The binder covered a surface of the bacterial UPF0235 protein HRbin29_00463 where several strands lie beside a helix, with hydrophobic side chains flanked by charged ones.

Target: MVRITLSVTPRASKPRVVWDGAVLRVWVTAPPVDGAANSAALALIAESLEVPRRAVRIAAGATSRRKVLEIDADPGDLARKLERLGP

Starting binder: DPSALARAFFDELQDLLNEYANAVAKSGDPGAVFREHLRRLRRAYRRYERRVGSEEEARVLRALARIFRNFMEFVLEEREEEEEEEDDDDQ

Structure prediction before any mutation:
Amino acid sequence: MVRITLSVTPRASKPRVVWDGAVLRVWVTAPPVDGAANSAALALIAESLEVPRRAVRIAAGATSRRKVLEIDADPGDLARKLERLGP
Amino acid sequence: DPSALARAFFDELQDLLNEYANAVAKSGDPGAVFREHLRRLRRAYRRYERRVGSEEEARVLRALARIFRNFMEFVLEEREEEEEEEDDDDQ
Repeated sequence: MVRITLSVTPRASKPRVVWDGAVLRVWVTAPPVDGAANSAALALIAESLEVPRRAVRIAAGATSRRKVLEIDADPGDLARKLERLGP
Repeated sequence: DPSALARAFFDELQDLLNEYANAVAKSGDPGAVFREHLRRLRRAYRRYERRVGSEEEARVLRALARIFRNFMEFVLEEREEEEEEEDDDDQ
């Protein structure tokens, strides 16, 4: 189980995922209402990292601007996948 | 497969992070706790770096070290924000 810092920006013009080496930054078109932005972010993250949706969850800070993302993946494999999401 | 080296390094860093989070929560000087544990992270990284047999292994170790350092910074920032909120009278 790997934990990383997540930043979610709701109401974006288009979906985007960027790993800047420290924070996984996610833009979603969904509004920040009833967990819609968080749910859209998790789906986009799972797709981008090529992991099952159930392998990603927000473990802390669901209502905060900075969140803890938990990913059930091999650490080495995840590190390689995150590097592909660089700017 | 370099996965074994990465898993061993990850496990050691996970233990370090758990110790750090507990120490930061209790400390009157969380910045000092951060600096002490960052030094330990760097020392661990150097030990594993010597065992690297490929450029890919090196990149994975660097990525893992960055992930853990960033999370340590997140924990520090959360701790410092909590101190600001404790000035609110919540007795």

All structures and binding effects here were computed, and none was tested experimentally.

The 91-residue starting binder, the initial working design, laid its third helix across target Ile4, Trp19, Val68 and Pro75. Its first helix reached target Val2, Asp74 and Pro75. Every edit below was made in the binder.

The mutant carrying F10I and A63S was predicted to bind more weakly than the working design. Binder Phe10, in the first helix, had rested on target Val2 and Pro75, while Ala63, in the third, grazed target Ala79 and Glu83. The mutant had no reliable pose, and neither edit could be blamed separately.

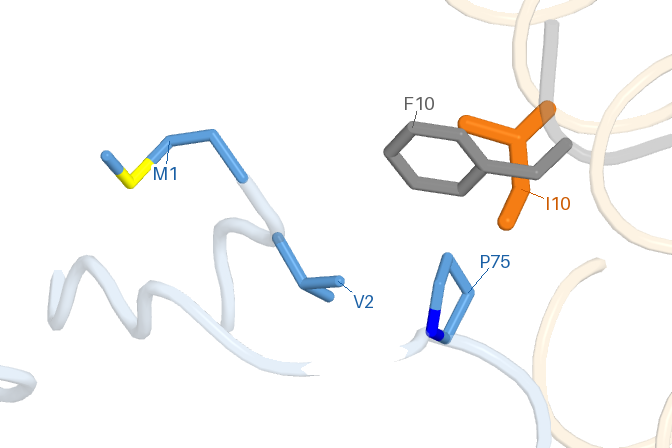
F10I near target Val2 and Pro75, with the old side chain gray, the new one orange and target residues blue. Only one of the repeated predictions is pictured each time, with dashes for its possible hydrogen bonds; some don't hold up in repeat predictions, and the text doesn't count them.

The modelled effect of R66K with F71I, both in the third helix, was reduced engagement. Binder Arg66 had only brushed target Gly21, whereas Phe71 lay against target Val68. Losing the ring may have mattered more than exchanging positive side chains, but no dependable pose showed this.

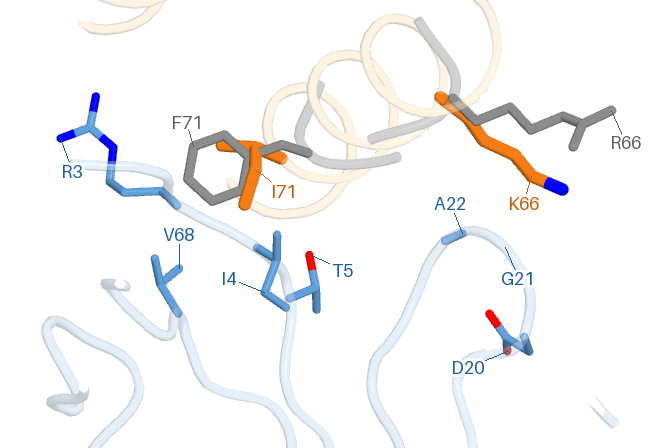
F71I and R66K near target Gly21 and Val68.

Predicted binding with P2R held. Binder Pro2, in the opening loop, had scarcely reached target Arg80. Arginine put a like charge nearby at no apparent cost, perhaps because a chain end can flex.

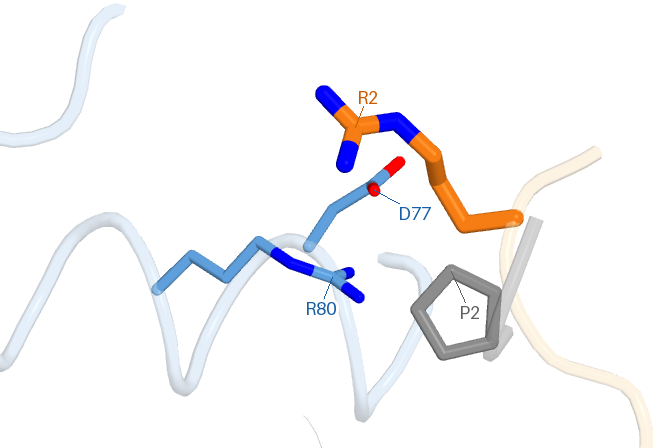
P2R near target Asp77 and Arg80, with the old binder laid onto the new pose.

Were the binder to take on L64Y, the expected result would be a loss of binding. Binder Leu64, in the third helix, had sat against target Pro75. Tyrosine may have been too bulky or polar there, though its placement was uncertain.

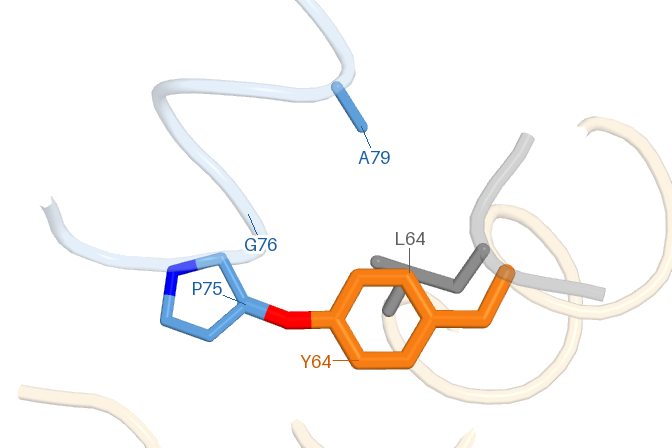
L64Y near target Pro75, Gly76 and Ala79.

With F10M, the binder's engagement was predicted to be impaired, and no trustworthy pose emerged. Methionine is hydrophobic but flexible. Together with the isoleucine mutant, this suggested that target Val2 and Pro75 preferred a broad, rigid ring.

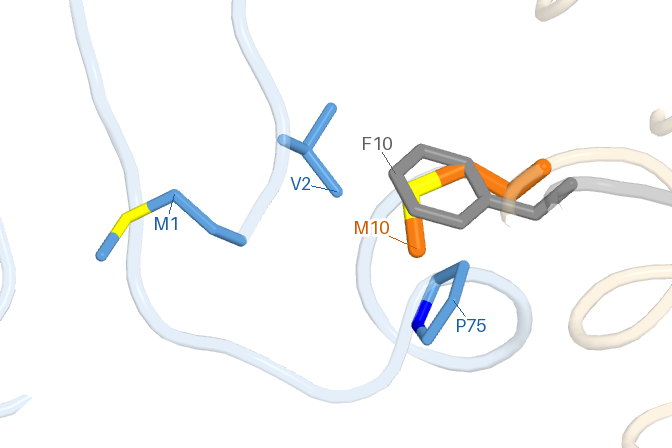
F10M near target Met1, Val2 and Pro75.

The V60Y and F71Q mutant was a weaker binder in the prediction. Binder Val60, in the third helix, had skimmed target Gly76, Ala79 and Arg80. Tyrosine added bulk there, while glutamine replaced the ring on target Val68 with a polar group. Without a credible pose, either remained suspect.

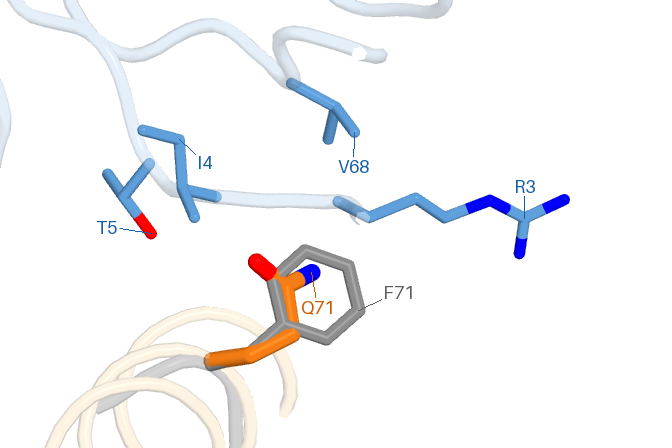
F71Q near target Thr5 and Val68, with the variant laid onto the earlier design's pose.

R59N with F74Q, both in the third helix, reduced computed engagement. Binder Arg59 had lightly met target Glu83, and Phe74 had covered target Arg66 and Val68. The edits removed a complementary charge and a hydrophobic face, but the pose was too uncertain to explain the loss.

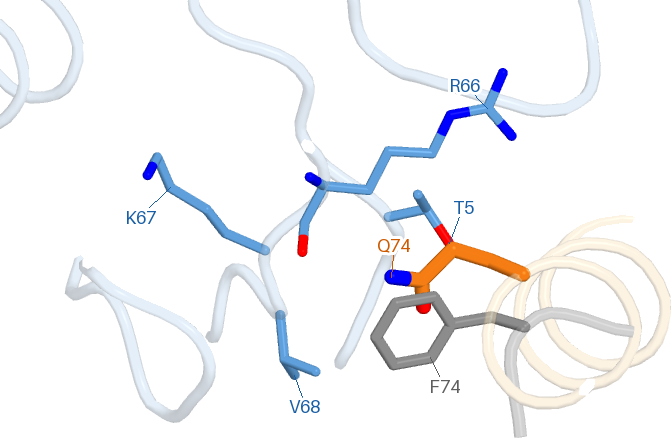
F74Q near target Arg66 and Val68.

Modelled binding with P2N was about unchanged. Where binder Pro2 had grazed target Arg80, asparagine also brushed target Asp74 and Asp77, apparently too lightly to matter. The starting binder remained the working design.

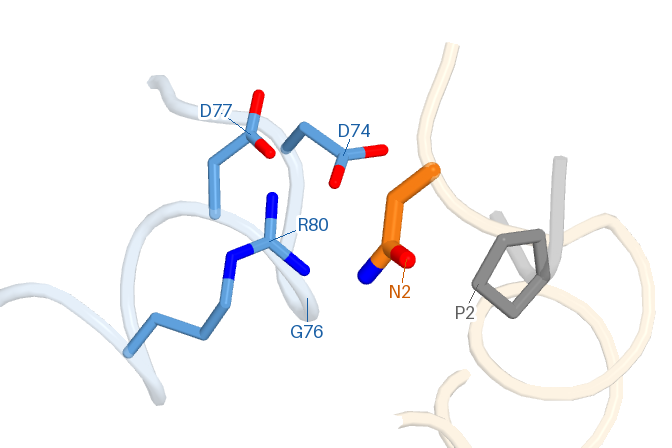
P2N near target Asp74, Asp77 and Arg80, with the old binder laid onto the new pose.

Adopting S3N and R66N gave a large predicted improvement in binding. Binder Ser3, in the first helix, had hardly reached target Asp74. Asparagine nestled against it and hydrogen-bonded to target Asp74, Asp77 and Arg80, as suits an amide that can both donate and accept. Binder Asn66 merely brushed target Gly21, as arginine had, and binder Asn70 lost hydrogen bonds to target Thr5 and the Ala22 backbone. The new network was the likelier cause, although neither edit was tested alone. Both entered the working design.

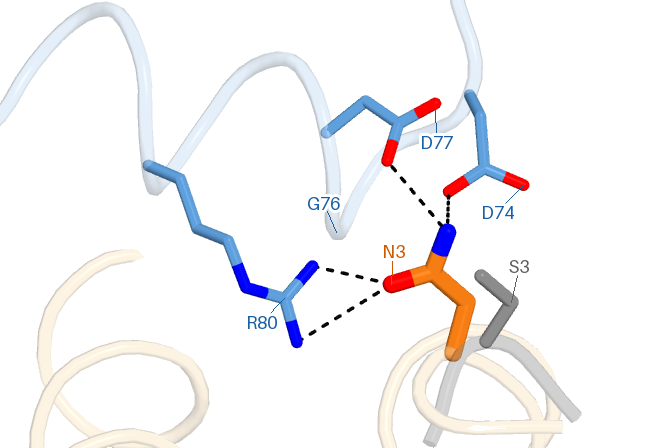
S3N near target Asp74, Asp77 and Arg80.

With A63V, engagement was predicted to be enhanced. Valine pressed against target Ala79 and Glu83, which alanine had only skimmed, so its extra methyl groups probably filled spare room. Binder Arg59 also gained a salt bridge to target Glu83, and binder Asn70 regained its bond to target Thr5. The edit was kept.

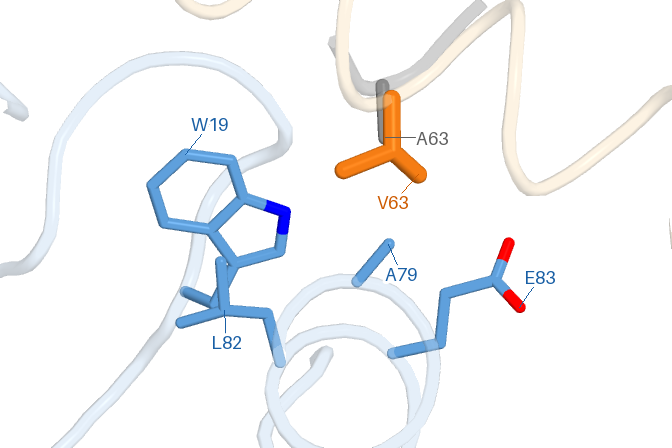
A63V near target Trp19, Ala79 and Glu83.

The I67A and F74S mutant was expected to bind far more weakly than the working design. Binder Ile67, in the third helix, had contacted target Ile4 and Trp19, but alanine reached only Trp19. Binder Ser74 hydrogen-bonded to target Arg66 in place of the ring's packing on Arg66 and Val68. Small side chains apparently left too much hydrophobic surface uncovered.

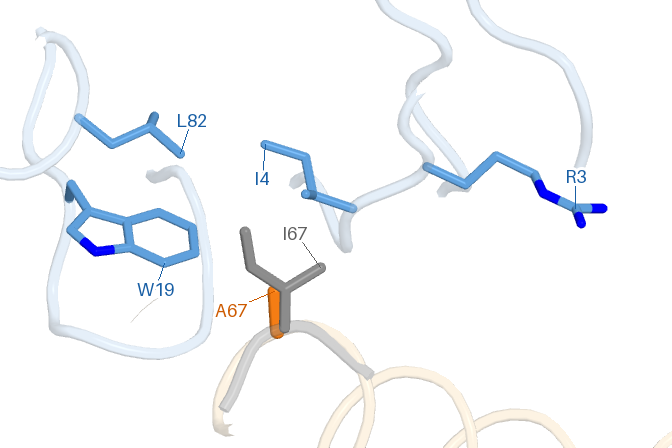
I67A near target Ile4 and Trp19.

The computed effect of V60F with F74N was sharply reduced engagement, with no convincing pose. Binder Val60 had by now settled against target Ala79 and Arg80, where a ring might crowd the interface. Asparagine meanwhile removed the aromatic cover from target Arg66 and Val68. Either could have been responsible.

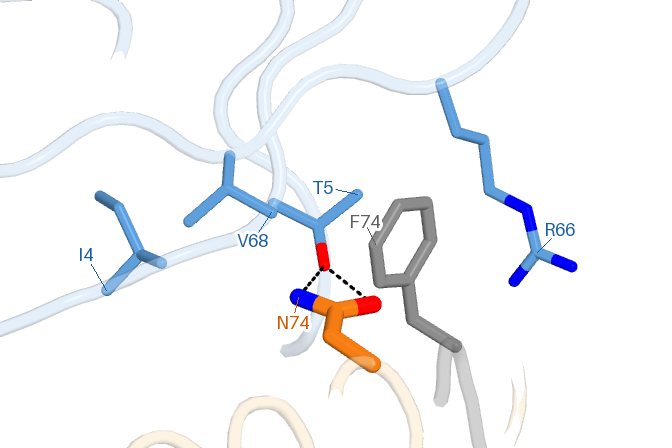
F74N near target Arg66 and Val68.

Predicted binding with E56A and I67F worsened greatly. Binder Glu56, in the third helix, had formed a salt bridge with target Arg80, whereas alanine made no lasting contact. Binder Phe67 added target Val2 and Leu82 to isoleucine's partners, but binder Asn70 lost its bond to target Thr5. The missing charge, the larger ring or both could explain the drop.

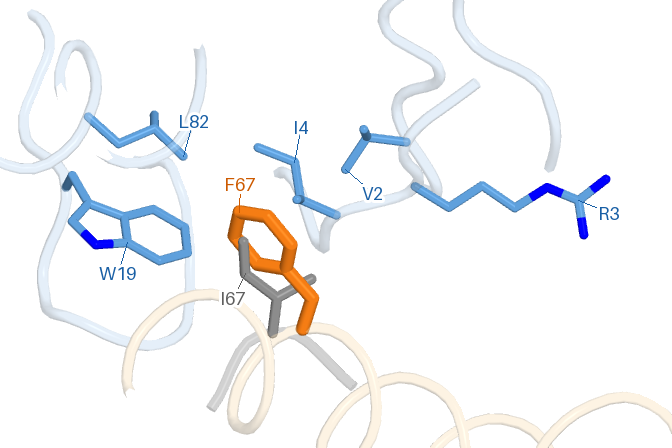
I67F near target Val2, Ile4, Trp19 and Leu82.

Taking on P2R and N70A brought a predicted improvement in binding. Binder Arg2 lay against target Arg80 despite their like charges. Binder Ala70, in the third helix, gave up asparagine's hydrogen bonding but stayed against target Ala22. Binder Val63 now reached target Trp19, and binder Asn66 bonded to the backbone of target Gly21. Alanine, small and helix-favoring, may have let the helix seat better. P2R alone had been neutral, but in an earlier design, so the credit remained uncertain. Both edits were carried forward.

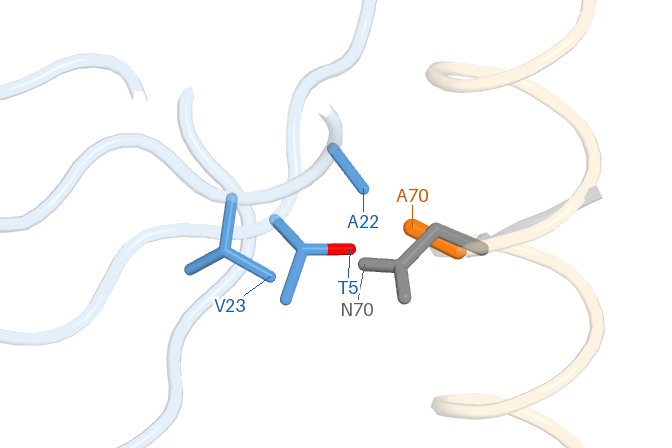
N70A near target Thr5 and Ala22.

With V60W and F71Q, modelled engagement was impaired. Tryptophan kept valine's partners, target Ala79 and Arg80, but binder Glu56 lost its salt bridge to Arg80, and binder Val63 left target Trp19. Binder Gln71 retained the ring's contact with target Arg3 and bonded to target Thr5, but abandoned Val68. Crowding and lost hydrophobic cover were both plausible causes.

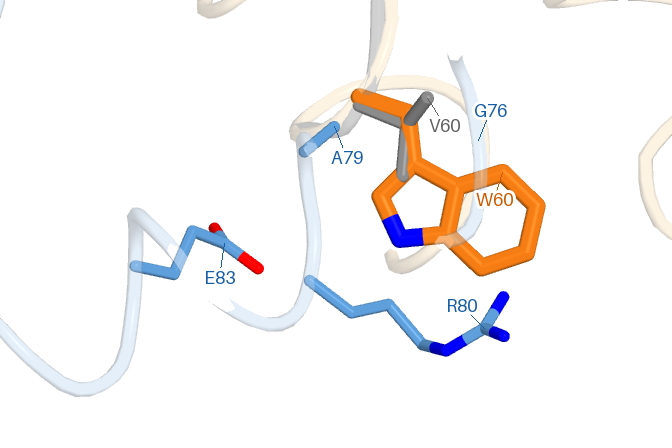
V60W near target Ala79, Arg80 and Glu83.

The L17A and I67L mutant was predicted to bind about as well as the working design. Alanine lost the faint touch that binder Leu17, in the first helix, had made with target Arg3. Binder Leu67 kept target Ile4 and Trp19 and added Leu82, while binder Val63 slipped off Trp19. A similarly sized hydrophobe seemed acceptable, but neither edit was kept.

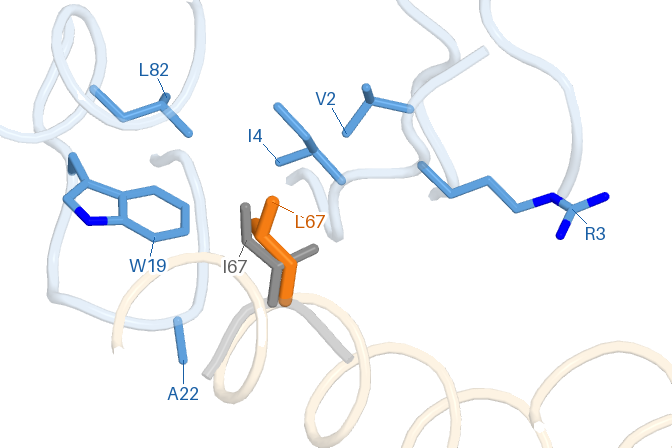
I67L near target Ile4, Trp19 and Leu82.

N18D with E56D left computed engagement comparable. Binder residue 18, in the first helix, only grazed target Arg3 before and after. Binder Asp56 preserved glutamate's packing and salt bridge with target Arg80, suggesting that charge mattered more than length. Neither edit was adopted.

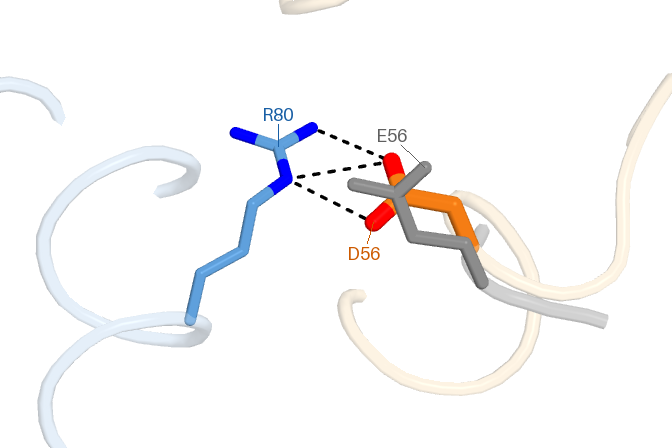
E56D near target Arg80.

The best design overall carried P2R, S3N, A63V, R66N and N70A. It had a confidently modelled interface and was predicted to bind far better than the start.

Final binder: DRNALARAFFDELQDLLNEYANAVAKSGDPGAVFREHLRRLRRAYRRYERRVGSEEEARVLRVLANIFRAFMEFVLEEREEEEEEEDDDDQ

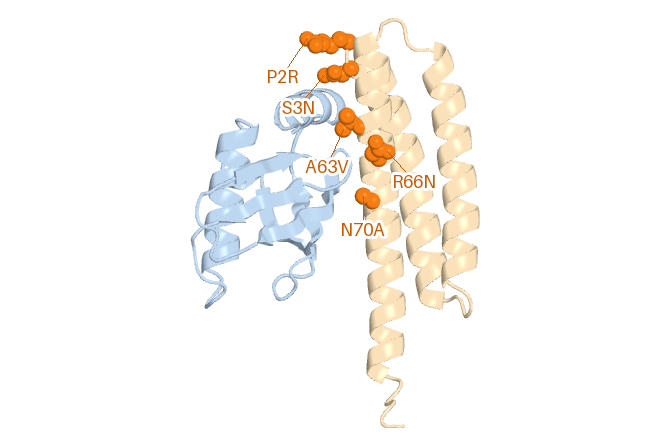
The final complex, with the target pale blue, the binder pale orange and side chains that differ from the start as orange spheres.

For this target, the predictions favored a hydrophobic center: binder Phe10 on target Val2 and Pro75, binder Leu64 on Pro75, and binder Phe71 and Phe74 over target Val68. Binder position 67 suited isoleucine or leucine against target Ile4 and Trp19. Compact side chains suited the binder's other close approaches, with valine at 60 and 63 against the target helix and alanine at 70 against target Ala22.

At the rim, they favored binder Asn3 among target Asp74, Asp77 and Arg80, and an acid at binder position 56 facing Arg80. Binder Asn66 met the target's Gly21 backbone, while binder Arg7, Arg59 and Glu77 paired with target Asp74, Glu83 and Arg66, respectively. Binder position 2 seemed tolerant.

The predictions argued against replacing those phenylalanines, placing aromatic bulk at binder positions 60 or 64, and using alanine or phenylalanine at 67. Most of these warnings came from paired edits, and only F10M and L64Y were isolated.